# Designing an antibody Fv against a GST N-terminal domain-containing protein from Methanomicrobiales

Target: MIPIVYTLDVCPNCERLKTALTEAGIEFEERDMQTRDSLVDLRCRACFAQEAPVLMTEKNVYESREIFTPDGCVYPGILAALRP

Starting Fv, each chain numbered sequentially: VH: EVQLVESGAEVKKPGASVKVSCKASGYTFTDGIMHWVRQAPGQRLEWMGWIILRNGQTKYSQKFQDRVTITRDTSASTAYMELSSLRSEDTAIYYCARFGFYPDDEDEDDPFEFDFYWGQGTLVTVSS VL: QSALTQPASVSGSPGQSITISCTGTSSDVGDLEFVSWFQQHPGKAPKLMLYDNSYRASGVSSRFSGSKSGNTASLTISGLQAEDEADYYCSSFDYNKKYVFGGGTKLTVL

Predicted structure:
């Protein structure tokens, strides 16, 4: 399963995450967070976040507060968890 | 129609283990979270743990983490909770409860809803 | 001590309104995410009444409503009826994705 980045319209942090993944050479799929299918996927993984981005992997779902440092940088541990 | 049918009541001695099954029907088994919740006679609901049905990931209550194992068998549409090293205070009704996202087939303003379907409960009695 | 605090009991007369509170008392539960409310009659499995703070589960009367402000969620039952006499539990996920039930509130309809 490739990572899924759930996004909203007008989302600077979504762009930061997508840029970080692209620069790390990590393939991902982008989905609109507000669609019914996205909400089903997220809620069924115990994710009730209303803020984007949300990052879903086979093992984990990371909410924005788990993705970014207070300074708005992607935690290196997130990128390390996604590398094969 | 969503249904959760649990295995029958059990009587156990202290120190034994019990494994309760919960068979789901009525829609896709791999959607949602299966919780296990117990209730001793006259007492409050007590969460034991959950399993994400899609991938088998679990979380356990700190109280039970050393004695509880939650698993699922997707081919049988069944979840299991095993509690080991039973004590008399483990006498309770054990519920499976499925938290999931279900189509609300007639509501165009809110085309989906969450629900929390509960099994009928399994009485486990631990007699000394 | 539960991380979600409910009053032990509340009472009201038929036709009145009552409110049951549910307050997060631990940093692990924060501002309460996805609060659900369950009704349980004696000898029965619990039934979902409200989810995501204020949405009613299918088939639940509009007499049941919910709200949340900060770390306190509320269940309000208007037009009390005898069948509303039951135990009521709030629940939420904590920041570690563990599930938490409140201690329960016994509603008596006098």
């Amino acid at each position: 399963m490739i990572p899924i980045v759930y996004t909203l319209d007008v989302c600077p942090n979504c762009e930061r995450l997508k840029t970080a993944l692209t620069e790390a050479g990590i393939e991902f799929e982008e989905r609109d967070m507000q669609t019914r299918d996205s909400l089903v996927d997220l809620r069924c993984r115990a994710c009730f976040a209303q803020e984007a981005p949300v990052l879903m992997t086979e093992k984990n779902v990371y909410e924005s507060r788990e993705i970014f440092t207070p300074d708005g940088c992607v935690y290196p541990g997130i990128l390390a968890a996604l590398r094969p | 129609e969503v249904q959760l049918v649990e295995s029958g009541a059990e009587v156990k001695k202290p120190g034994a283990s019990v494994k309760v099954s919960c068979k789901a029907s009525g829609y896709t088994f791999t959607d949602g979270i299966m919780h296990w919740v117990r209730q001793a006679p006259g007492q409050r609901l007590e969460w034991m743990g959950w399993i994400i049905l899609r991938n088998g990931q679990t979380k356990y209550s700190q109280k039970f983490q050393d004695r509880v194992t939650i698993t699922r068998d997707t081919s049988a549409s069944t979840a299991y909770m095993e509690l080991s090293s039973l004590r008399s205070e483990d006498t309770a009704i054990y519920y499976c409860a499925r938290f999931g996202f279900y189509p609300d087939d007639e509501d165009e303003d809110d085309p989906f809803e969450f629900d929390f379907y509960w099994g009928q409960g399994t009485l486990v009695t631990v007699s000394s | 001590q539960s991380a979600l605090t409910q009053p032990a009991s509340v009472s009201g007369s038929p036709g009145q309104s009552i409110t049951i509170s549910c307050t997060g008392t631990s940093s692990d539960v924060g501002d309460l995410e996805f609060v659900s409310w369950f009704q349980q009659h004696p000898g029965k499995a619990p039934k979902l009444m409200l989810y995501d703070n204020s949405y009613r589960a299918s088939g639940v009367s509009s007499r049941f409503s919910g709200s949340k402000s900060g770390n306190t969620a509320s269940l309000t039952i208007s037009g009390l009826q005898a069948e509303d006499e039951a135990d009521y539990y709030c629940s939420s996920f904590d920041y570690n994705k563990k599930y938490v039930f409140g201690g329960g509130t016994k509603l008596t309809v006098l």

All structures and effects on binding described here come from computation, not experiment.

## The light chain opposite target F48 and R65

Q: Round 1 makes light-chain F93→V and Y95→K. F93 rests against target F48, while Y95 grazes target R65. What happens?

A: The pair is predicted to impair binding, and no reliable pose emerges. Valine may be too small to cover F48, but the edits cannot be judged separately.

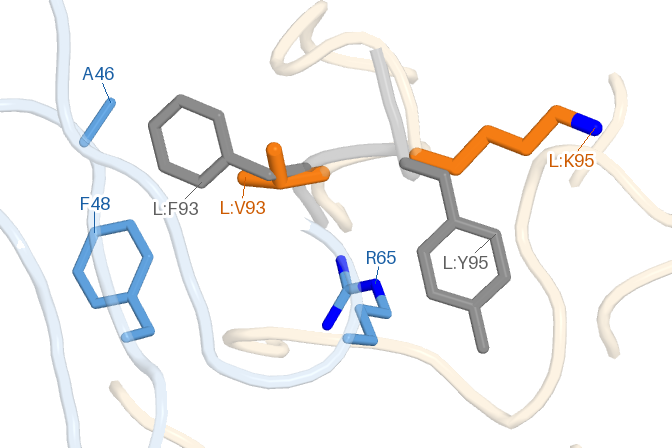
Light-chain F93→V and Y95→K overlaid on the earlier pose near target A46, F48 and R65, with old side chains gray, new ones orange and target residues blue. Each close-up shows one of several predicted models, with close polar atoms joined by dashes; the text follows the consensus of the predictions, so the two can differ.

Q: Light-chain F34 also lies against target F48. How does F34→N fare in round 2?

A: The modelled interaction gets weaker, with no dependable pose. A small polar amide is probably a poor substitute for a ring beside F48.

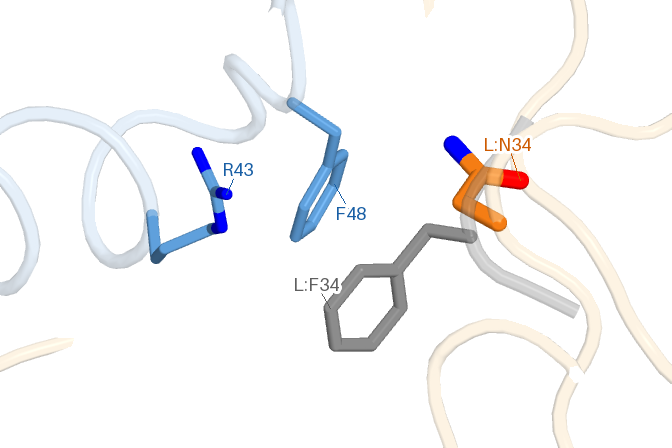
Light-chain F34→N overlaid on the earlier pose, with target R43 and F48.

Q: Round 3 tries light-chain Y95→R alone, replacing the tyrosine that brushes target R65. What follows?

A: It is a predicted gain and becomes the current lead. R95 forms a backbone hydrogen bond with R65, despite their like charges. Heavy-chain F114 now meets target L39 and V40, and light-chain F34 reaches target Q50, so the benefit may come from better overall seating.

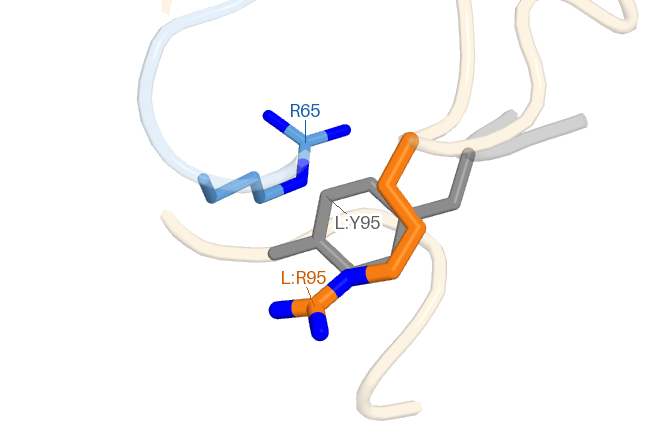
Light-chain Y95→R beside target R65.

## Both chains along target L39 to F48

Q: Round 4 combines heavy-chain N55→S with light-chain F93→I. N55 hydrogen-bonds to the backbone of target E58, and F93 covers target A46 and F48. What is the effect?

A: This is a large predicted loss, without a trustworthy pose. Serine may fall short of E58, or isoleucine may fit less well than a flat ring.

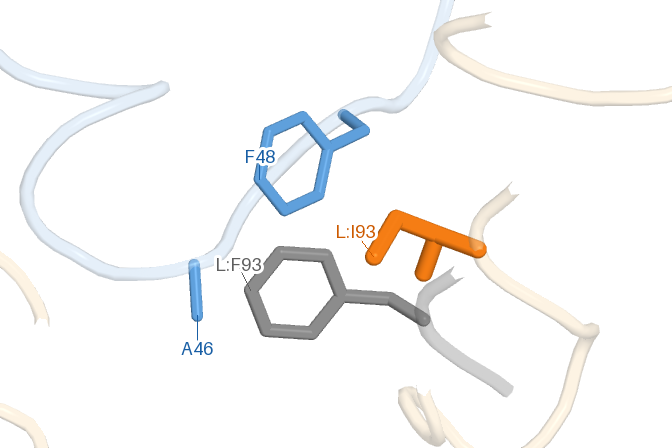
Light-chain F93→I with target A46 and F48.

Q: Heavy-chain G32 skims target C44, and heavy-chain I52 leans on target R45. What do G32→F and I52→E do in round 5?

A: The modelled interface deteriorates sharply, and the Fv cannot be placed with confidence. A ring may crowd the glycine's position, or glutamate, though opposite in charge to R45, may sacrifice nonpolar packing.

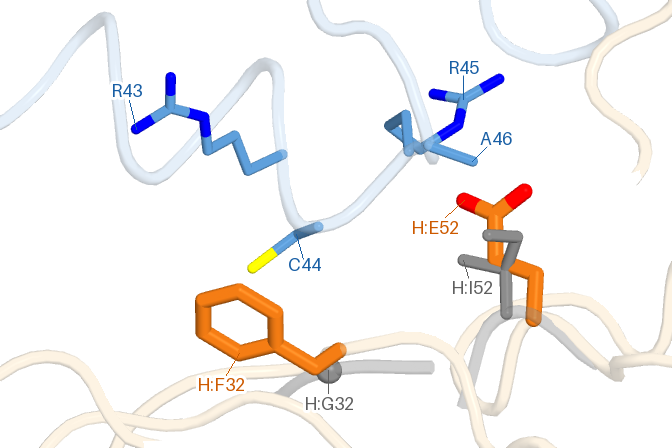
Heavy-chain I52→E and G32→F with target R43, C44, R45 and A46.

Q: Round 6 pairs heavy-chain G32→S, at the edge of target C44, with light-chain R95→D, at the backbone hydrogen bond with target R65. How does it compare?

A: The variant is less likely to bind, by the model. Neither new residue keeps a stable contact, and heavy-chain F114 loses target L39, V40 and R43. Offering R65 an opposite charge produces no salt bridge here.

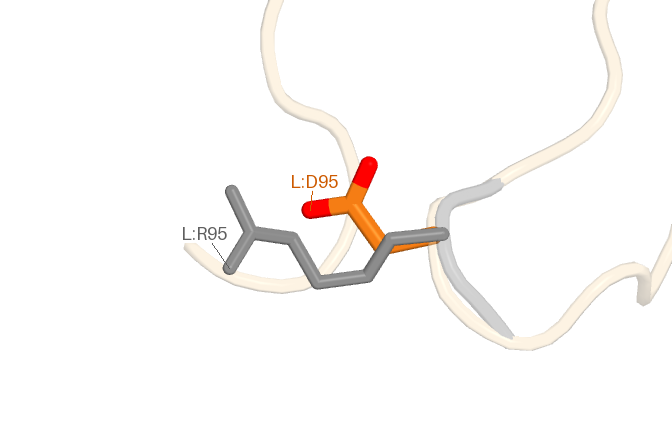
Light-chain R95→D, with the earlier binder overlaid on the new pose and no target residue near enough to draw.

Q: Heavy-chain F114 sits against target L39, V40 and R43, and light-chain F93 against target A46 and F48. What if round 7 makes F114→L and F93→L?

A: The modelled interaction gets much weaker, leaving no credible pose. Leucine keeps the hydrophobicity but changes the shape, which could matter at either site.

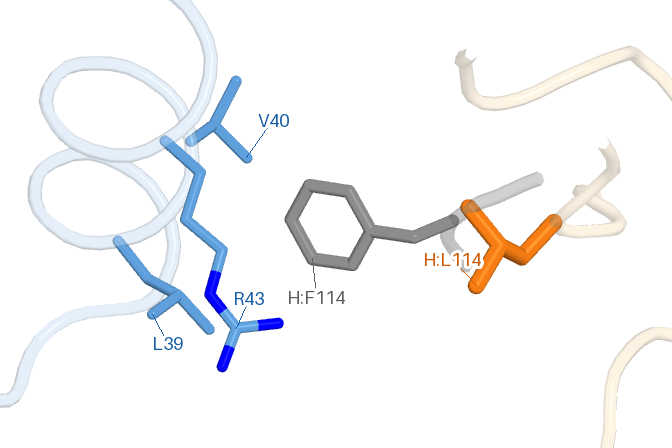
Heavy-chain F114→L overlaid on the earlier pose, with target L39, V40 and R43.

Q: Round 8 brings heavy-chain I52→L and light-chain F34→M. I52 contacts target R45, and F34 contacts target F48 and Q50. What results?

A: A large predicted loss follows, and the pose is uncertain. Both replacements are nonpolar, suggesting that at least one site needs a particular shape.

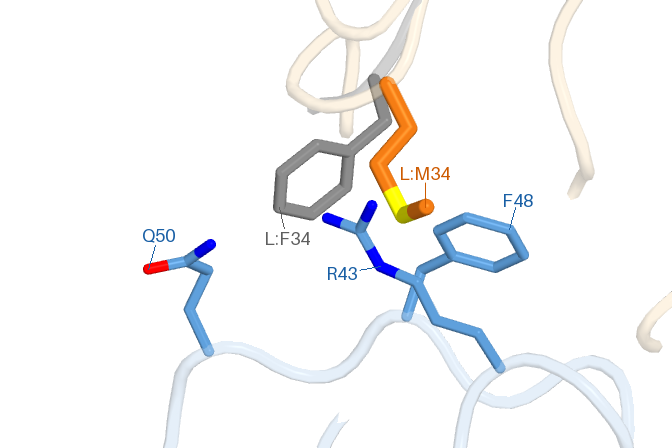
Light-chain F34→M overlaid on the earlier pose, with target R43, F48 and Q50.

## Around target R43 and R45

Q: Heavy-chain I52 presses on target R45, while light-chain D52 forms a salt bridge with target R43. What comes of I52→K and D52→N in round 9?

A: The design is far less likely to bind, by the model, and finds no convincing pose. Lysine puts positive charge near R45 and asparagine removes R43's negative partner; either could be responsible.

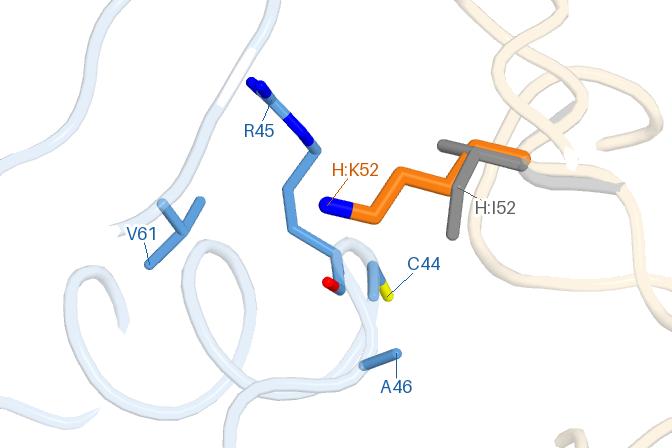
Heavy-chain I52→K overlaid on the earlier pose, with target C44, R45, A46 and V61.

Q: Round 10 makes heavy-chain R54→I and light-chain K97→R. R54 has no lasting target contact, and in the current lead K97 hydrogen-bonds to the backbone of target V61. What changes?

A: The modelled interface improves, so both edits join the current lead. R97 hydrogen-bonds to the backbone of target R45 and rests on target A46, while I54 just brushes R45. Heavy-chain Q57 gains a hydrogen bond to target N60, though heavy-chain F114 leaves target L39. Arginine's broad hydrogen-bonding group may help at 97, as may shedding a positive charge near R45 at 54.

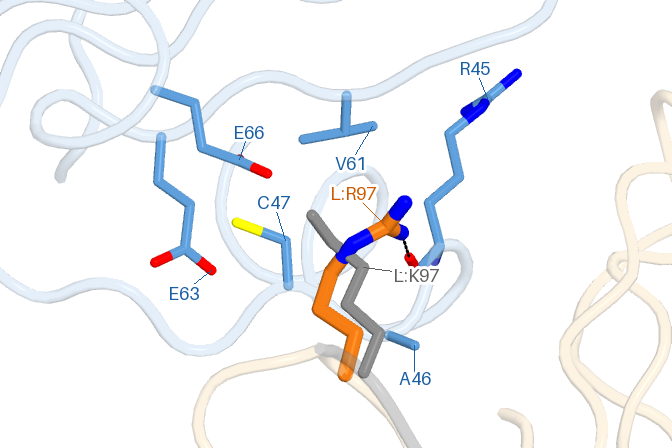
Light-chain K97→R with target R45, A46, C47, V61, E63 and E66.

Q: Light-chain D52 pairs with the charge of target R43. What does D52→Q do alone in round 11?

A: It is predicted to impair binding. Q52 holds no consistent contact, and light-chain R95 is no longer close to target R65. Losing the salt bridge is the likely cost.

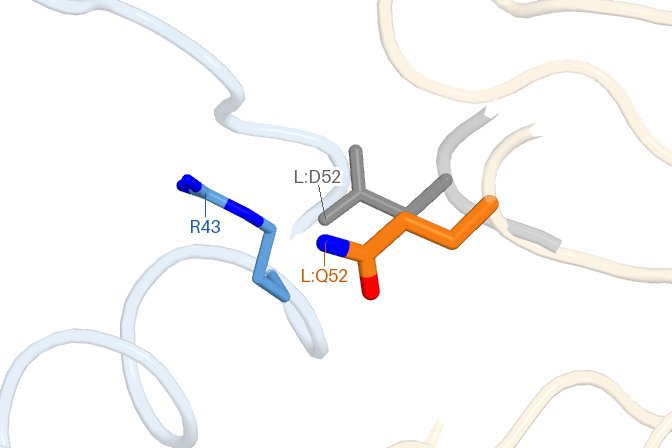
Light-chain D52→Q beside target R43.

Q: Round 12 tries heavy-chain I52→F and light-chain F93→L, changing the residues against target R45 and against target A46 and F48, respectively. How do they fare?

A: The modelled interaction weakens greatly, and no pose is reliable. Phenylalanine may be too bulky at 52, but F93→L also featured in round 7's loss and could account for both.

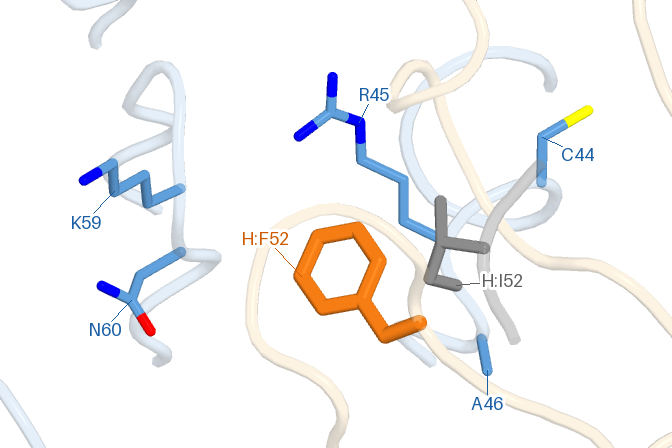
Heavy-chain I52→F with target C44, R45, A46, K59 and N60.

Q: Light-chain R97 hydrogen-bonds to the backbone of target R45 and lies on target A46. What does R97→F bring in round 13?

A: It brings a large predicted loss. F97 meets target F48 in a shifted pose, while heavy-chain F99 moves from F48 to target C44. Heavy-chain N55 trades target E58 for K59, and heavy-chain Q57 loses target N60. Even a new salt bridge from heavy-chain E113 to target R36 does not compensate. Side-chain hydrogen bonding at 97 probably helps hold the orientation.

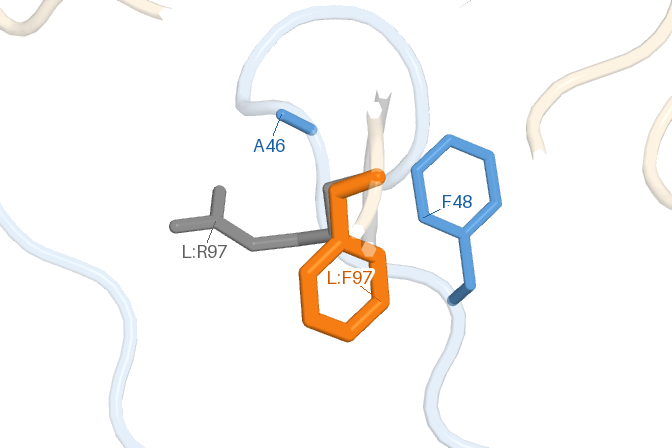
Light-chain R97→F with target A46 and F48, the earlier binder overlaid on the new pose.

Q: Round 14 returns to light-chain D52, the salt-bridge partner of target R43. What about D52→V?

A: The modelled interface deteriorates badly. V52 only grazes target V40, and the Fv shifts, again losing the heavy-chain contacts of N55 with target E58, Q57 with target N60 and F99 with target F48. Light-chain Y51 gains a hydrogen bond to target R36, but the missing salt bridge seems to matter more.

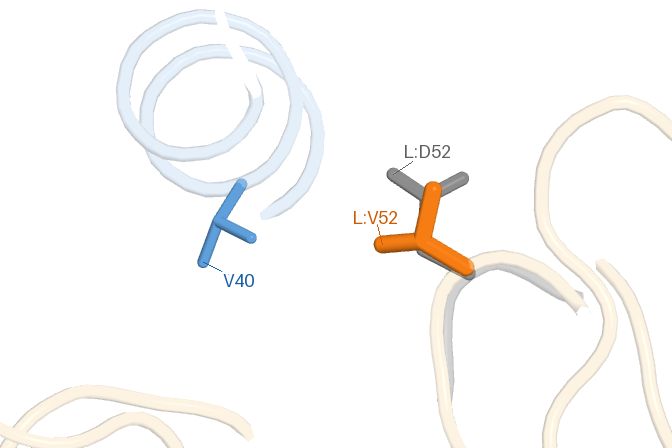
Light-chain D52→V with target V40, the earlier binder overlaid on the new pose.

Q: In round 15, light-chain D52→F puts a ring in place of that same partner of target R43. What happens?

A: The variant is less likely to bind, by the model. F52 reaches target F48 and heavy-chain P103 meets target R36, but light-chain F34 loses contact with R43. The added packing may soften the loss relative to valine without replacing the charge pair.

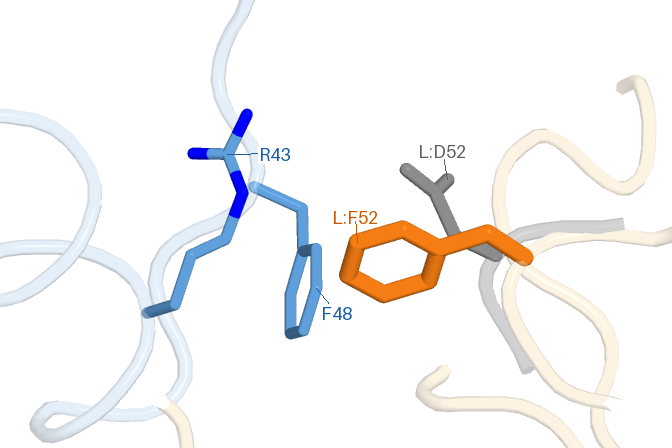
Light-chain D52→F with target R43 and F48.

Q: Round 16 combines heavy-chain F114→Q with light-chain S54→N. F114 now rests on target R43, and S54 has no regular target contact. What is the outcome?

A: The modelled interaction gets much stronger, and both edits enter the current lead. Q114 hydrogen-bonds to R43, while N54 still makes no stable contact. On the heavy chain, F101 gains target L39, D110 forms a salt bridge with target R36, and F112 swaps packing against R36 for a backbone hydrogen bond. Glutamine plausibly suits R43 and lets this loop settle, though neither edit is tested alone.

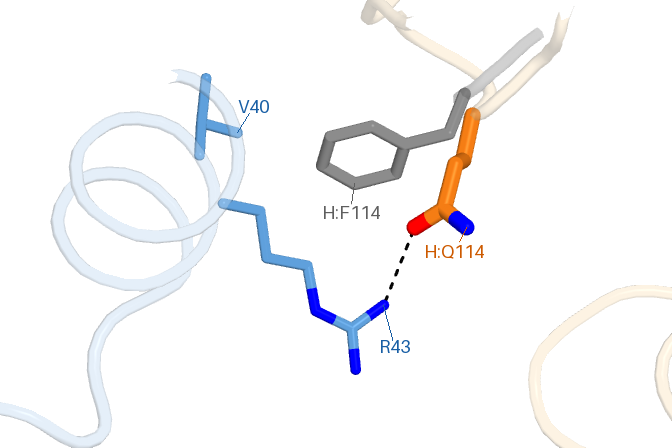
Heavy-chain F114→Q with target V40 and R43.

## What this target wants

The best design comes from round 16 and carries heavy-chain R54→I and F114→Q with light-chain S54→N, Y95→R and K97→R. It has a confidently modelled interface and is predicted to bind far better than the start.

Final Fv: VH: EVQLVESGAEVKKPGASVKVSCKASGYTFTDGIMHWVRQAPGQRLEWMGWIILINGQTKYSQKFQDRVTITRDTSASTAYMELSSLRSEDTAIYYCARFGFYPDDEDEDDPFEQDFYWGQGTLVTVSS VL: QSALTQPASVSGSPGQSITISCTGTSSDVGDLEFVSWFQQHPGKAPKLMLYDNNYRASGVSSRFSGSKSGNTASLTISGLQAEDEADYYCSSFDRNRKYVFGGGTKLTVL

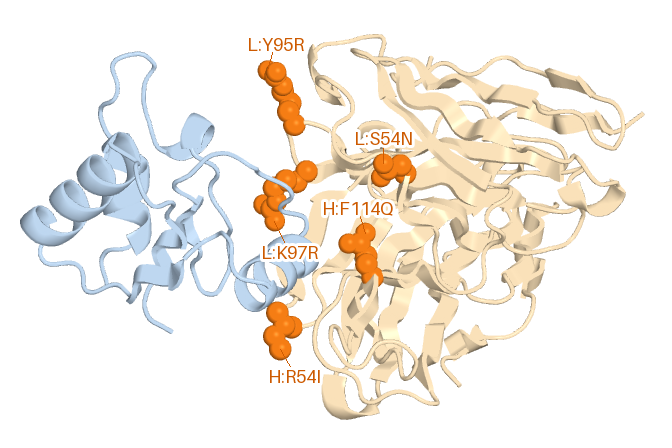
The final complex, with the target pale blue, the binder pale orange and side chains that differ from the start as orange spheres.

The predictions favor aromatic rings around target F48, supplied by light-chain F34 and F93 and heavy-chain F99. Heavy-chain F101 covers the target helix from R36 to C44, while heavy-chain I33, W50 and I52 give nonpolar packing along target C44 to A46.

They also favor acidic or hydrogen-bonding partners for the target's helical arginines: light-chain D52 and heavy-chain Q114 for R43, and heavy-chain D110 for R36. Light-chain arginines suit position 95, beside target R65, and position 97, which bonds to the backbone of target R45 and V61. The amides of heavy-chain N55 and Q57 engage target E58 and N60.

On the light chain, the predictions argue against removing the charge at 52, putting phenylalanine at 97 or shrinking F34 to a polar residue. Every variant replacing light-chain F93 or heavy-chain I52 is also a predicted loss, but each carries another edit, so the case for keeping those residues is less certain.